# Substitutions at an antibody interface with a Polyporales DRBM domain-containing protein

The target, a DRBM domain-containing protein from Polyporales: MTRYAVELNNYLQRQGQLHALHWGEEHIGPAGKKEWKVTCNINGEVKGVGISAQKGAAKDLAAKEAMANLGLTIG

The starting antibody Fv, with heavy (H:) and light (L:) chains each numbered sequentially: VH: EVQLVQSGAEVKKPGESLKISCKGSGYTFTKYFIGWVRQMPGKGLEWMGIINPYNSDTRYSPSFQGQVTISADKSITTAYLQWSSLKASDTAMYYCARDVFGGYIDYWGQGTLVTVSS VL: DIVMTQTPLSSPVTLGQPASISCRSSQSLNENSIFITLSWLQQRPGQPPRLLIYDVSKRASGVPDRFSGSGAGTDFTLKISRVEAEDVGVYYCMQGYELPRTFGGGTKVEIK

Predicted structure:
Amino acid sequence: MTRYAVELNNYLQRQGQLHALHWGEEHIGPAGKKEWKVTCNINGEVKGVGISAQKGAAKDLAAKEAMANLGLTIG
Amino acid sequence: EVQLVQSGAEVKKPGESLKISCKGSGYTFTKYFIGWVRQMPGKGLEWMGIINPYNSDTRYSPSFQGQVTISADKSITTAYLQWSSLKASDTAMYYCARDVFGGYIDYWGQGTLVTVSS
Amino acid sequence: DIVMTQTPLSSPVTLGQPASISCRSSQSLNENSIFITLSWLQQRPGQPPRLLIYDVSKRASGVPDRFSGSGAGTDFTLKISRVEAEDVGVYYCMQGYELPRTFGGGTKVEIK
């Protein structure tokens, strides 16, 4: 499990809002060059998008973007 | 422009019911929490509870659980705080506030003064 | 619930001099978390509170750079480098680590 996706999940759990979090996952691109596109959705709105050859890395990128858009600062 | 506009001041007697309102505008109402904060005369801030207007999930401070009801009507972008039976000790200023998923309050209503005279 | 303890209760300050306000939480606000969701609010006399600082040290829009925040774990500080007349009011810290949100007891800043 990627670090940023885990951190976001745990944070939203402490906020009682885990049910507001949904992930979209899609394998995209031409044959032989497929990548994962992961979307992080909060309250039905896309808050982050990640694209990577590895699904876990795509999810981590989506989580990182979502955290920034939620006003969470890594510190 | 983000605004939270609260209903006007109230003068009530003990035992009466009351429902005060907080209308949000200038933003997508369902994307943020609405919290309620009490400030008794000359005292500090007390967090009462919060609602997620997207799904109506509501959480209370233990001190206020069972004492008030928080609700929202997202079709008119309005949150509510209500008492079934007011006490003199409920005399206070009540603020609604926009609570961000990121764990801070970025906009406040102007406050509703509730006076309950025995 | 996380208890937030502020000191001092009152901070009378000569105009143009610095002020420093401490906030201590009853548990670490960054235990098992890469986030520290600690904020500071200002309440001027007769006004609702407003956001000054979020995420420990980030200034909200329109907040002058004489306000700064710092800290980690259980210990957080708000500093005003040179107090101006408009800075009179009560300052509160708030933790956003979990629900319920909890505030510090407040620190009154006043000109002496």

All structures, and all judgments that binding rises, falls or holds, are computed rather than measured.

## The heavy-chain loops

Step 1 makes H:D57K in CDR-H2, and predicted binding is essentially unchanged. The aspartate hydrogen-bonds to target Q17, whereas the lysine rests against target H19. One contact may compensate for the other despite the reversed charge. The starting design remains the parent.

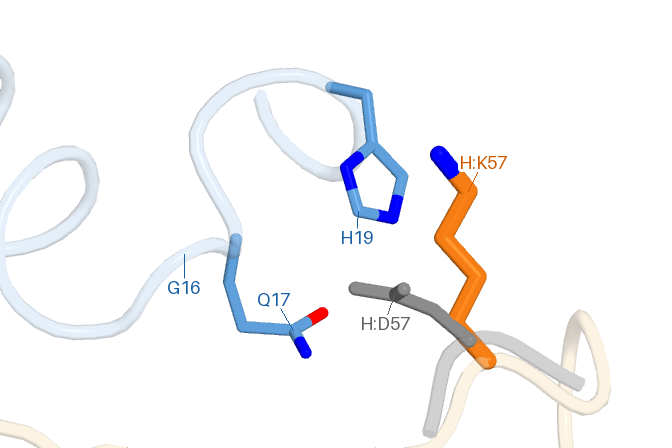
H:D57K, with the old side chain in gray, the new one in orange, and target G16, Q17 and H19 in blue. Throughout, dashed lines are the polar contacts of just the one model drawn; a bond that most other predictions lack is treated as absent in the text.

Step 2 combines H:R59L in CDR-H2 with H:Y104M in CDR-H3, and the modelled interface deteriorates sharply. In the parent, the arginine hydrogen-bonds to the backbone of target G16, and the tyrosine lies against target G71. A leucine side chain cannot make that bond, but the variant has no reliable placement, and this step cannot separate the two effects. Neither substitution is kept.

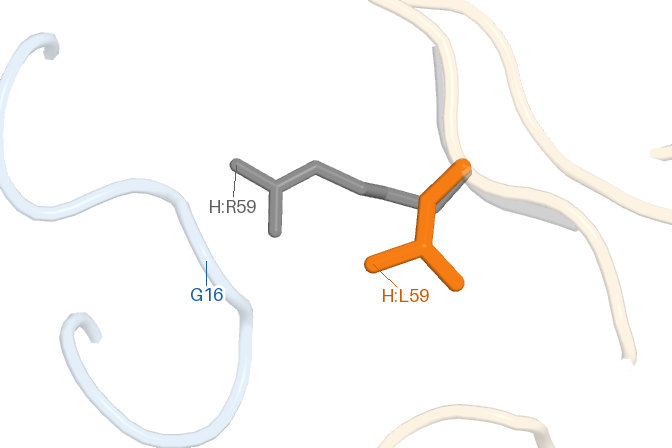
H:R59L beside target G16, with the variant laid onto the parent's pose.

In step 3, H:G103P in CDR-H3 leaves predicted affinity about level. The glycine's backbone hydrogen bond to target Y11 gives way to proline packing against target L72. H:G102 loses its backbone bond to target L70 and H:F101 its contact with target Q17, while H:Y54 gains one with target G44. New packing plausibly offsets the losses, and the parent stays.

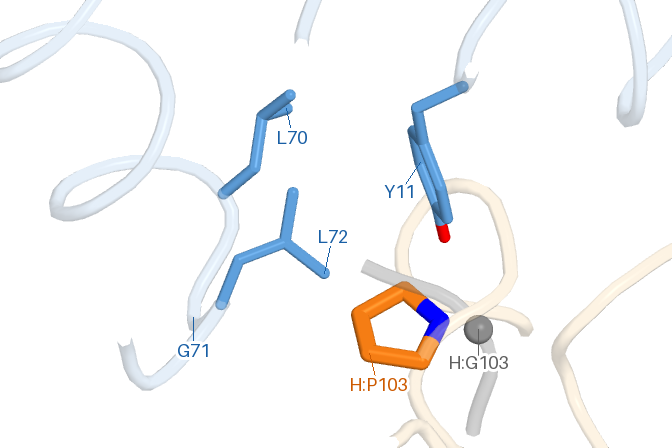
H:G103P with target Y11, L70, G71 and L72.

## Around the target's terminal segments

Step 4 introduces L:I34K in CDR-L1, which is predicted to impair binding. The isoleucine sits against target Y4, E7 and I74, while its backbone hydrogen-bonds to target E7 and G75. Lysine might seem a natural partner for the glutamate, but a branched hydrophobic group probably fits better between the tyrosine and isoleucine. The lysine's own contacts are uncertain, and it is discarded.

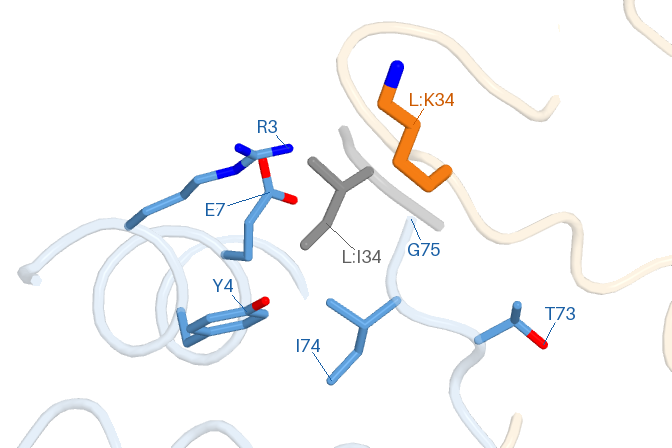
L:I34K among target R3, Y4, E7, T73, I74 and G75.

Step 5 pairs H:Y54K in CDR-H2 with L:D55Q in CDR-L2, with little effect on predicted binding. The lysine preserves the tyrosine's packing against target N43 and adds a hydrogen bond to its backbone. The glutamine gives up the aspartate's packing and hydrogen bonds with target T73, bonding instead to the backbone of target G71. The substitutions could be individually neutral or could cancel, and neither is carried forward.

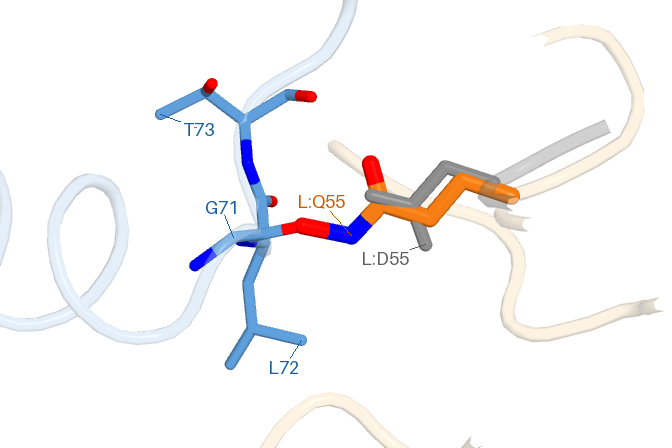
L:D55Q near target G71, L72 and T73.

With L:D55V alone, in step 6, predicted affinity again holds steady. Valine has no polar group and only grazes target G71 and T73, and L:K58 also loses contact with that threonine. Meanwhile H:Y54, H:D57 and H:R59 gain packing against target G44, H19 and G16, respectively. The hydrogen bonds to target T73 thus appear dispensable. The parent is retained.

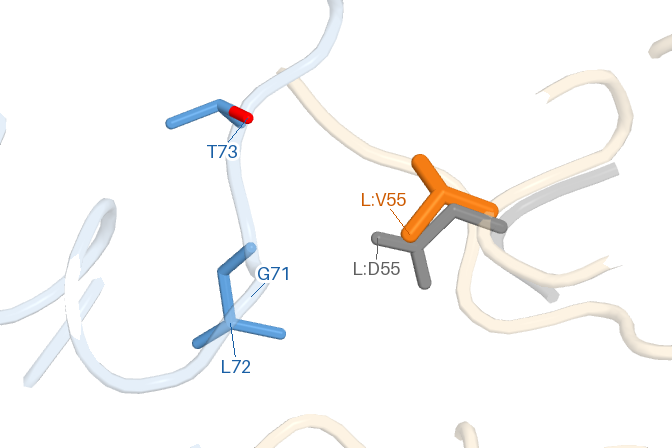
L:D55V near target G71, L72 and T73.

## The contacts with target Q15 and G16

Step 7 makes L:R101K in CDR-L3, and predicted binding is reduced. The arginine hydrogen-bonds to Q15, in a target helix; where the lysine would sit is unclear. Since both are positive, the reach or hydrogen-bonding geometry of the guanidinium group seems to matter beyond its charge. The arginine stays.

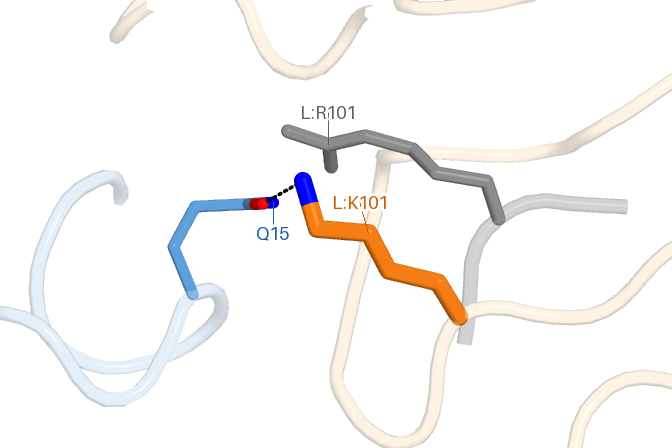
L:R101K beside target Q15.

Step 8 tests H:R59L by itself, and predicted affinity decreases. The variant cannot be positioned with confidence, but losing the hydrogen bond to the backbone of target G16 is a likely cause. The decline is smaller than in step 2, suggesting that H:Y104M added a cost there. The leucine is rejected.

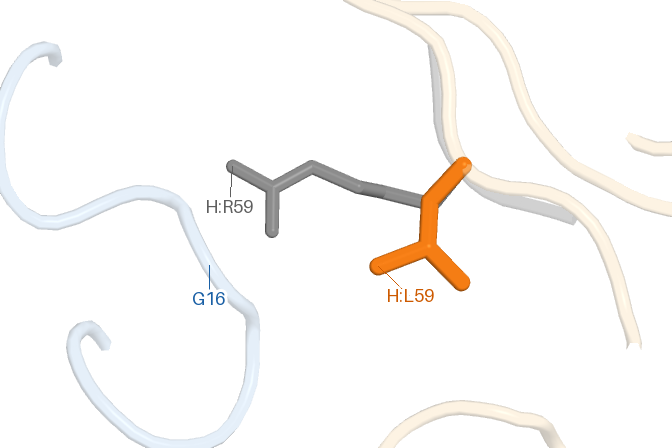
H:R59L alone, superimposed on the parent's pose beside target G16.

Step 9, L:R101Y, gives a design that is much less likely to bind, by the model. Tyrosine can form hydrogen bonds, but its rigid ring may be unable to present the hydroxyl to target Q15 as arginine presents its flexible tip. No dependable structure confirms this, and the parent stands.

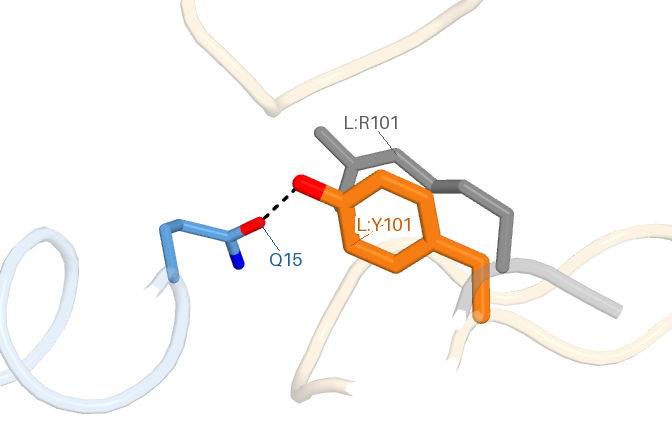
L:R101Y beside target Q15.

In step 10, L:R101L is predicted to impair binding, though less severely than tyrosine. Leucine offers hydrocarbon bulk resembling arginine's stem, but no hydrogen-bond donor for target Q15. That may explain the loss, although its contacts are unresolved. It too is dropped.

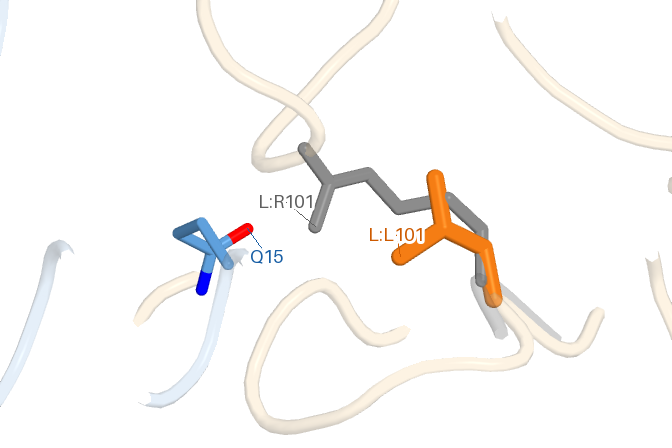
L:R101L beside target Q15.

## The heavy chain against the target's loops

Step 11 joins H:F33N in CDR-H1 with H:Y54L in CDR-H2, and the modelled interface improves. The phenylalanine lies against target Q17, which the smaller asparagine only brushes. The leucine takes over the tyrosine's packing against target N43. Nearby, H:D57 trades its hydrogen bond to target Q17 for packing against target H19, and H:R59 settles against target G16.

Removing two aromatic rings may let the loops fit this polar surface more comfortably, but neither substitution can be credited alone. Both enter the new parent.

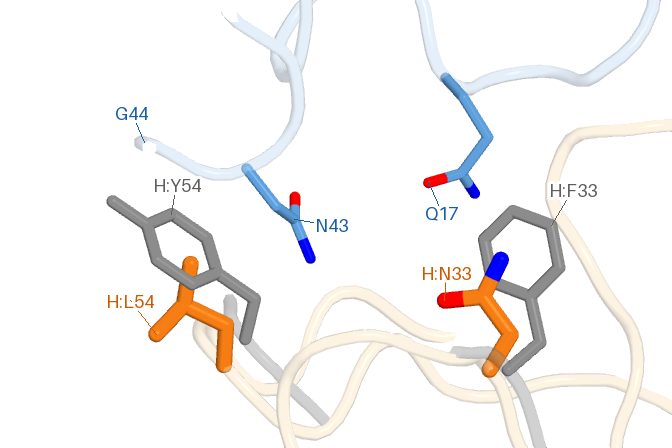
H:Y54L and H:F33N with target Q17, N43 and G44.

Step 12 applies H:R59S and, in CDR-H3, H:G102A; predicted affinity decreases steeply. Serine is probably too short to reproduce the arginine's bond and packing with target G16. The glycine's backbone bonds to target Y11 and L70 in this parent, an arrangement that an added methyl group could disturb. The variant's placement is uncertain, and either substitution or both could be responsible. Neither is kept.

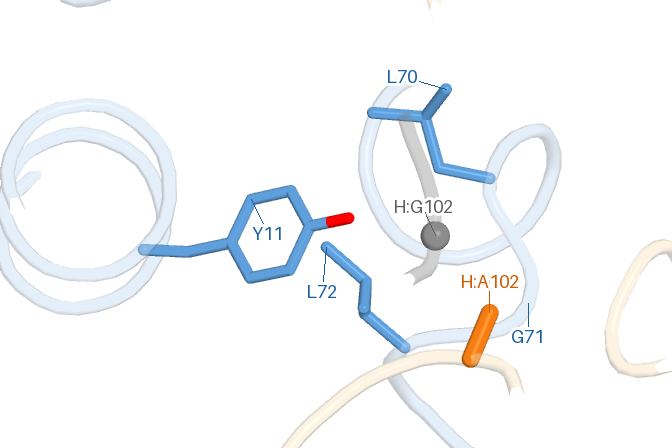
H:G102A with target Y11, L70, G71 and L72.

## The CDR3 loops

Step 13 makes L:R101S, and predicted binding is greatly reduced. The model yields no trustworthy pose, but serine's short side chain is unlikely to reach target Q15 as arginine does. Charged, aromatic, aliphatic and small polar replacements all fall short here, so the arginine remains.

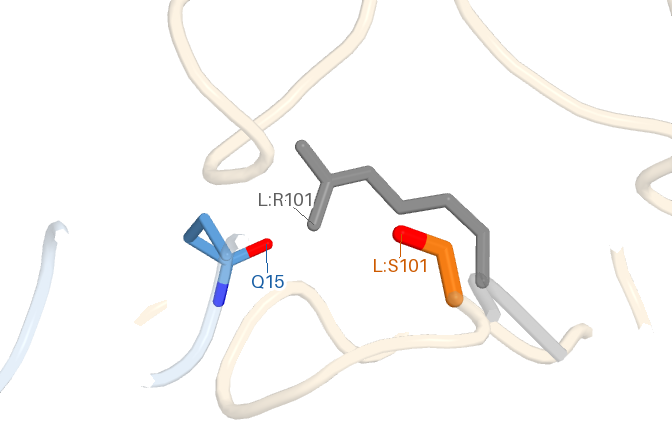
L:R101S beside target Q15.

In step 14, L:G96S in CDR-L3 is predicted to improve binding. Serine retains the glycine's backbone hydrogen bond to target Q15, while H:N52 loses its bond to target Q17. These contacts do not explain the gain, although serine might make the loop less flexible. The substitution joins the parent.

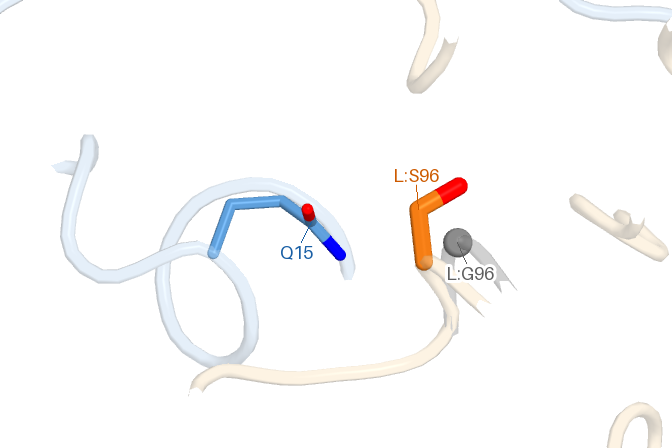
L:G96S beside target Q15.

Step 15 introduces H:V100T in CDR-H3, and predicted affinity increases. Neither residue touches the target consistently, so the effect is presumably indirect. Threonine keeps valine's branched shape while replacing a methyl with a hydroxyl, which might support the loop's conformation. It is carried forward.

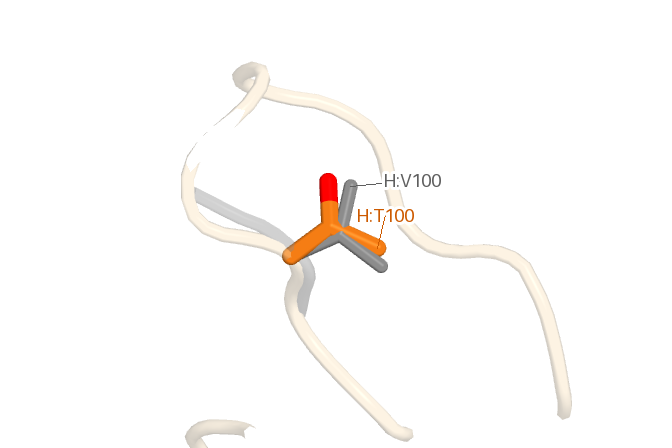
H:V100T, with no target residue close enough to be drawn.

## The whole interface

The best design carries H:F33N, H:Y54L, H:V100T and L:G96S. Its predicted binding is greatly improved over the start, and its interface is modelled with confidence.

Its sequence is: VH: EVQLVQSGAEVKKPGESLKISCKGSGYTFTKYNIGWVRQMPGKGLEWMGIINPLNSDTRYSPSFQGQVTISADKSITTAYLQWSSLKASDTAMYYCARDTFGGYIDYWGQGTLVTVSS VL: DIVMTQTPLSSPVTLGQPASISCRSSQSLNENSIFITLSWLQQRPGQPPRLLIYDVSKRASGVPDRFSGSGAGTDFTLKISRVEAEDVGVYYCMQSYELPRTFGGGTKVEIK

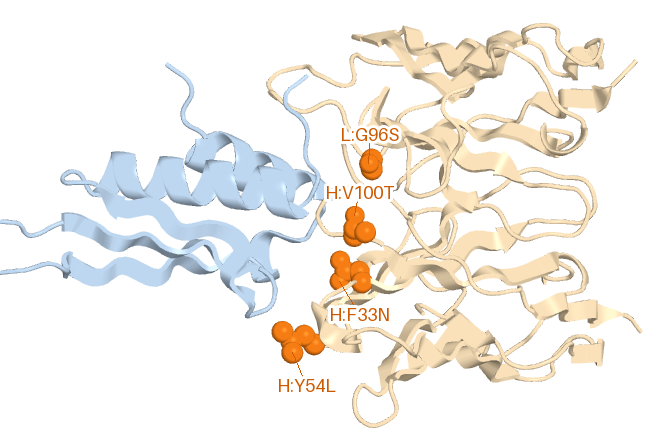
The final complex, with the target in pale blue, the binder in pale orange and the substituted side chains as orange spheres.

The predictions favor hydrophobic packing alongside well-placed hydrogen bonds. L:I34 fits against target Y4, E7 and I74 and is preferred to lysine. Two aromatic residues, neither tested by substitution, also pack broadly: L:F35 against target E7, Y11, M67 and L72, and H:F101 against a patch including target I42 and L70. H:K31, likewise untested, forms a salt bridge with target E45.

Arginine is favored at L:R101, facing target Q15, and at H:R59, facing target G16. The smaller pair H:N33 and H:L54 is preferred to the original aromatics; in the final model, the asparagine hydrogen-bonds to target Q17 and the leucine lies against target N43. Small hydroxyl-bearing side chains suit L:S96 and H:T100, while H:D57, H:G103 and L:D55 tolerate the replacements tried. By these predictions, the main things to avoid are replacing either arginine and putting a positive charge in place of L:I34.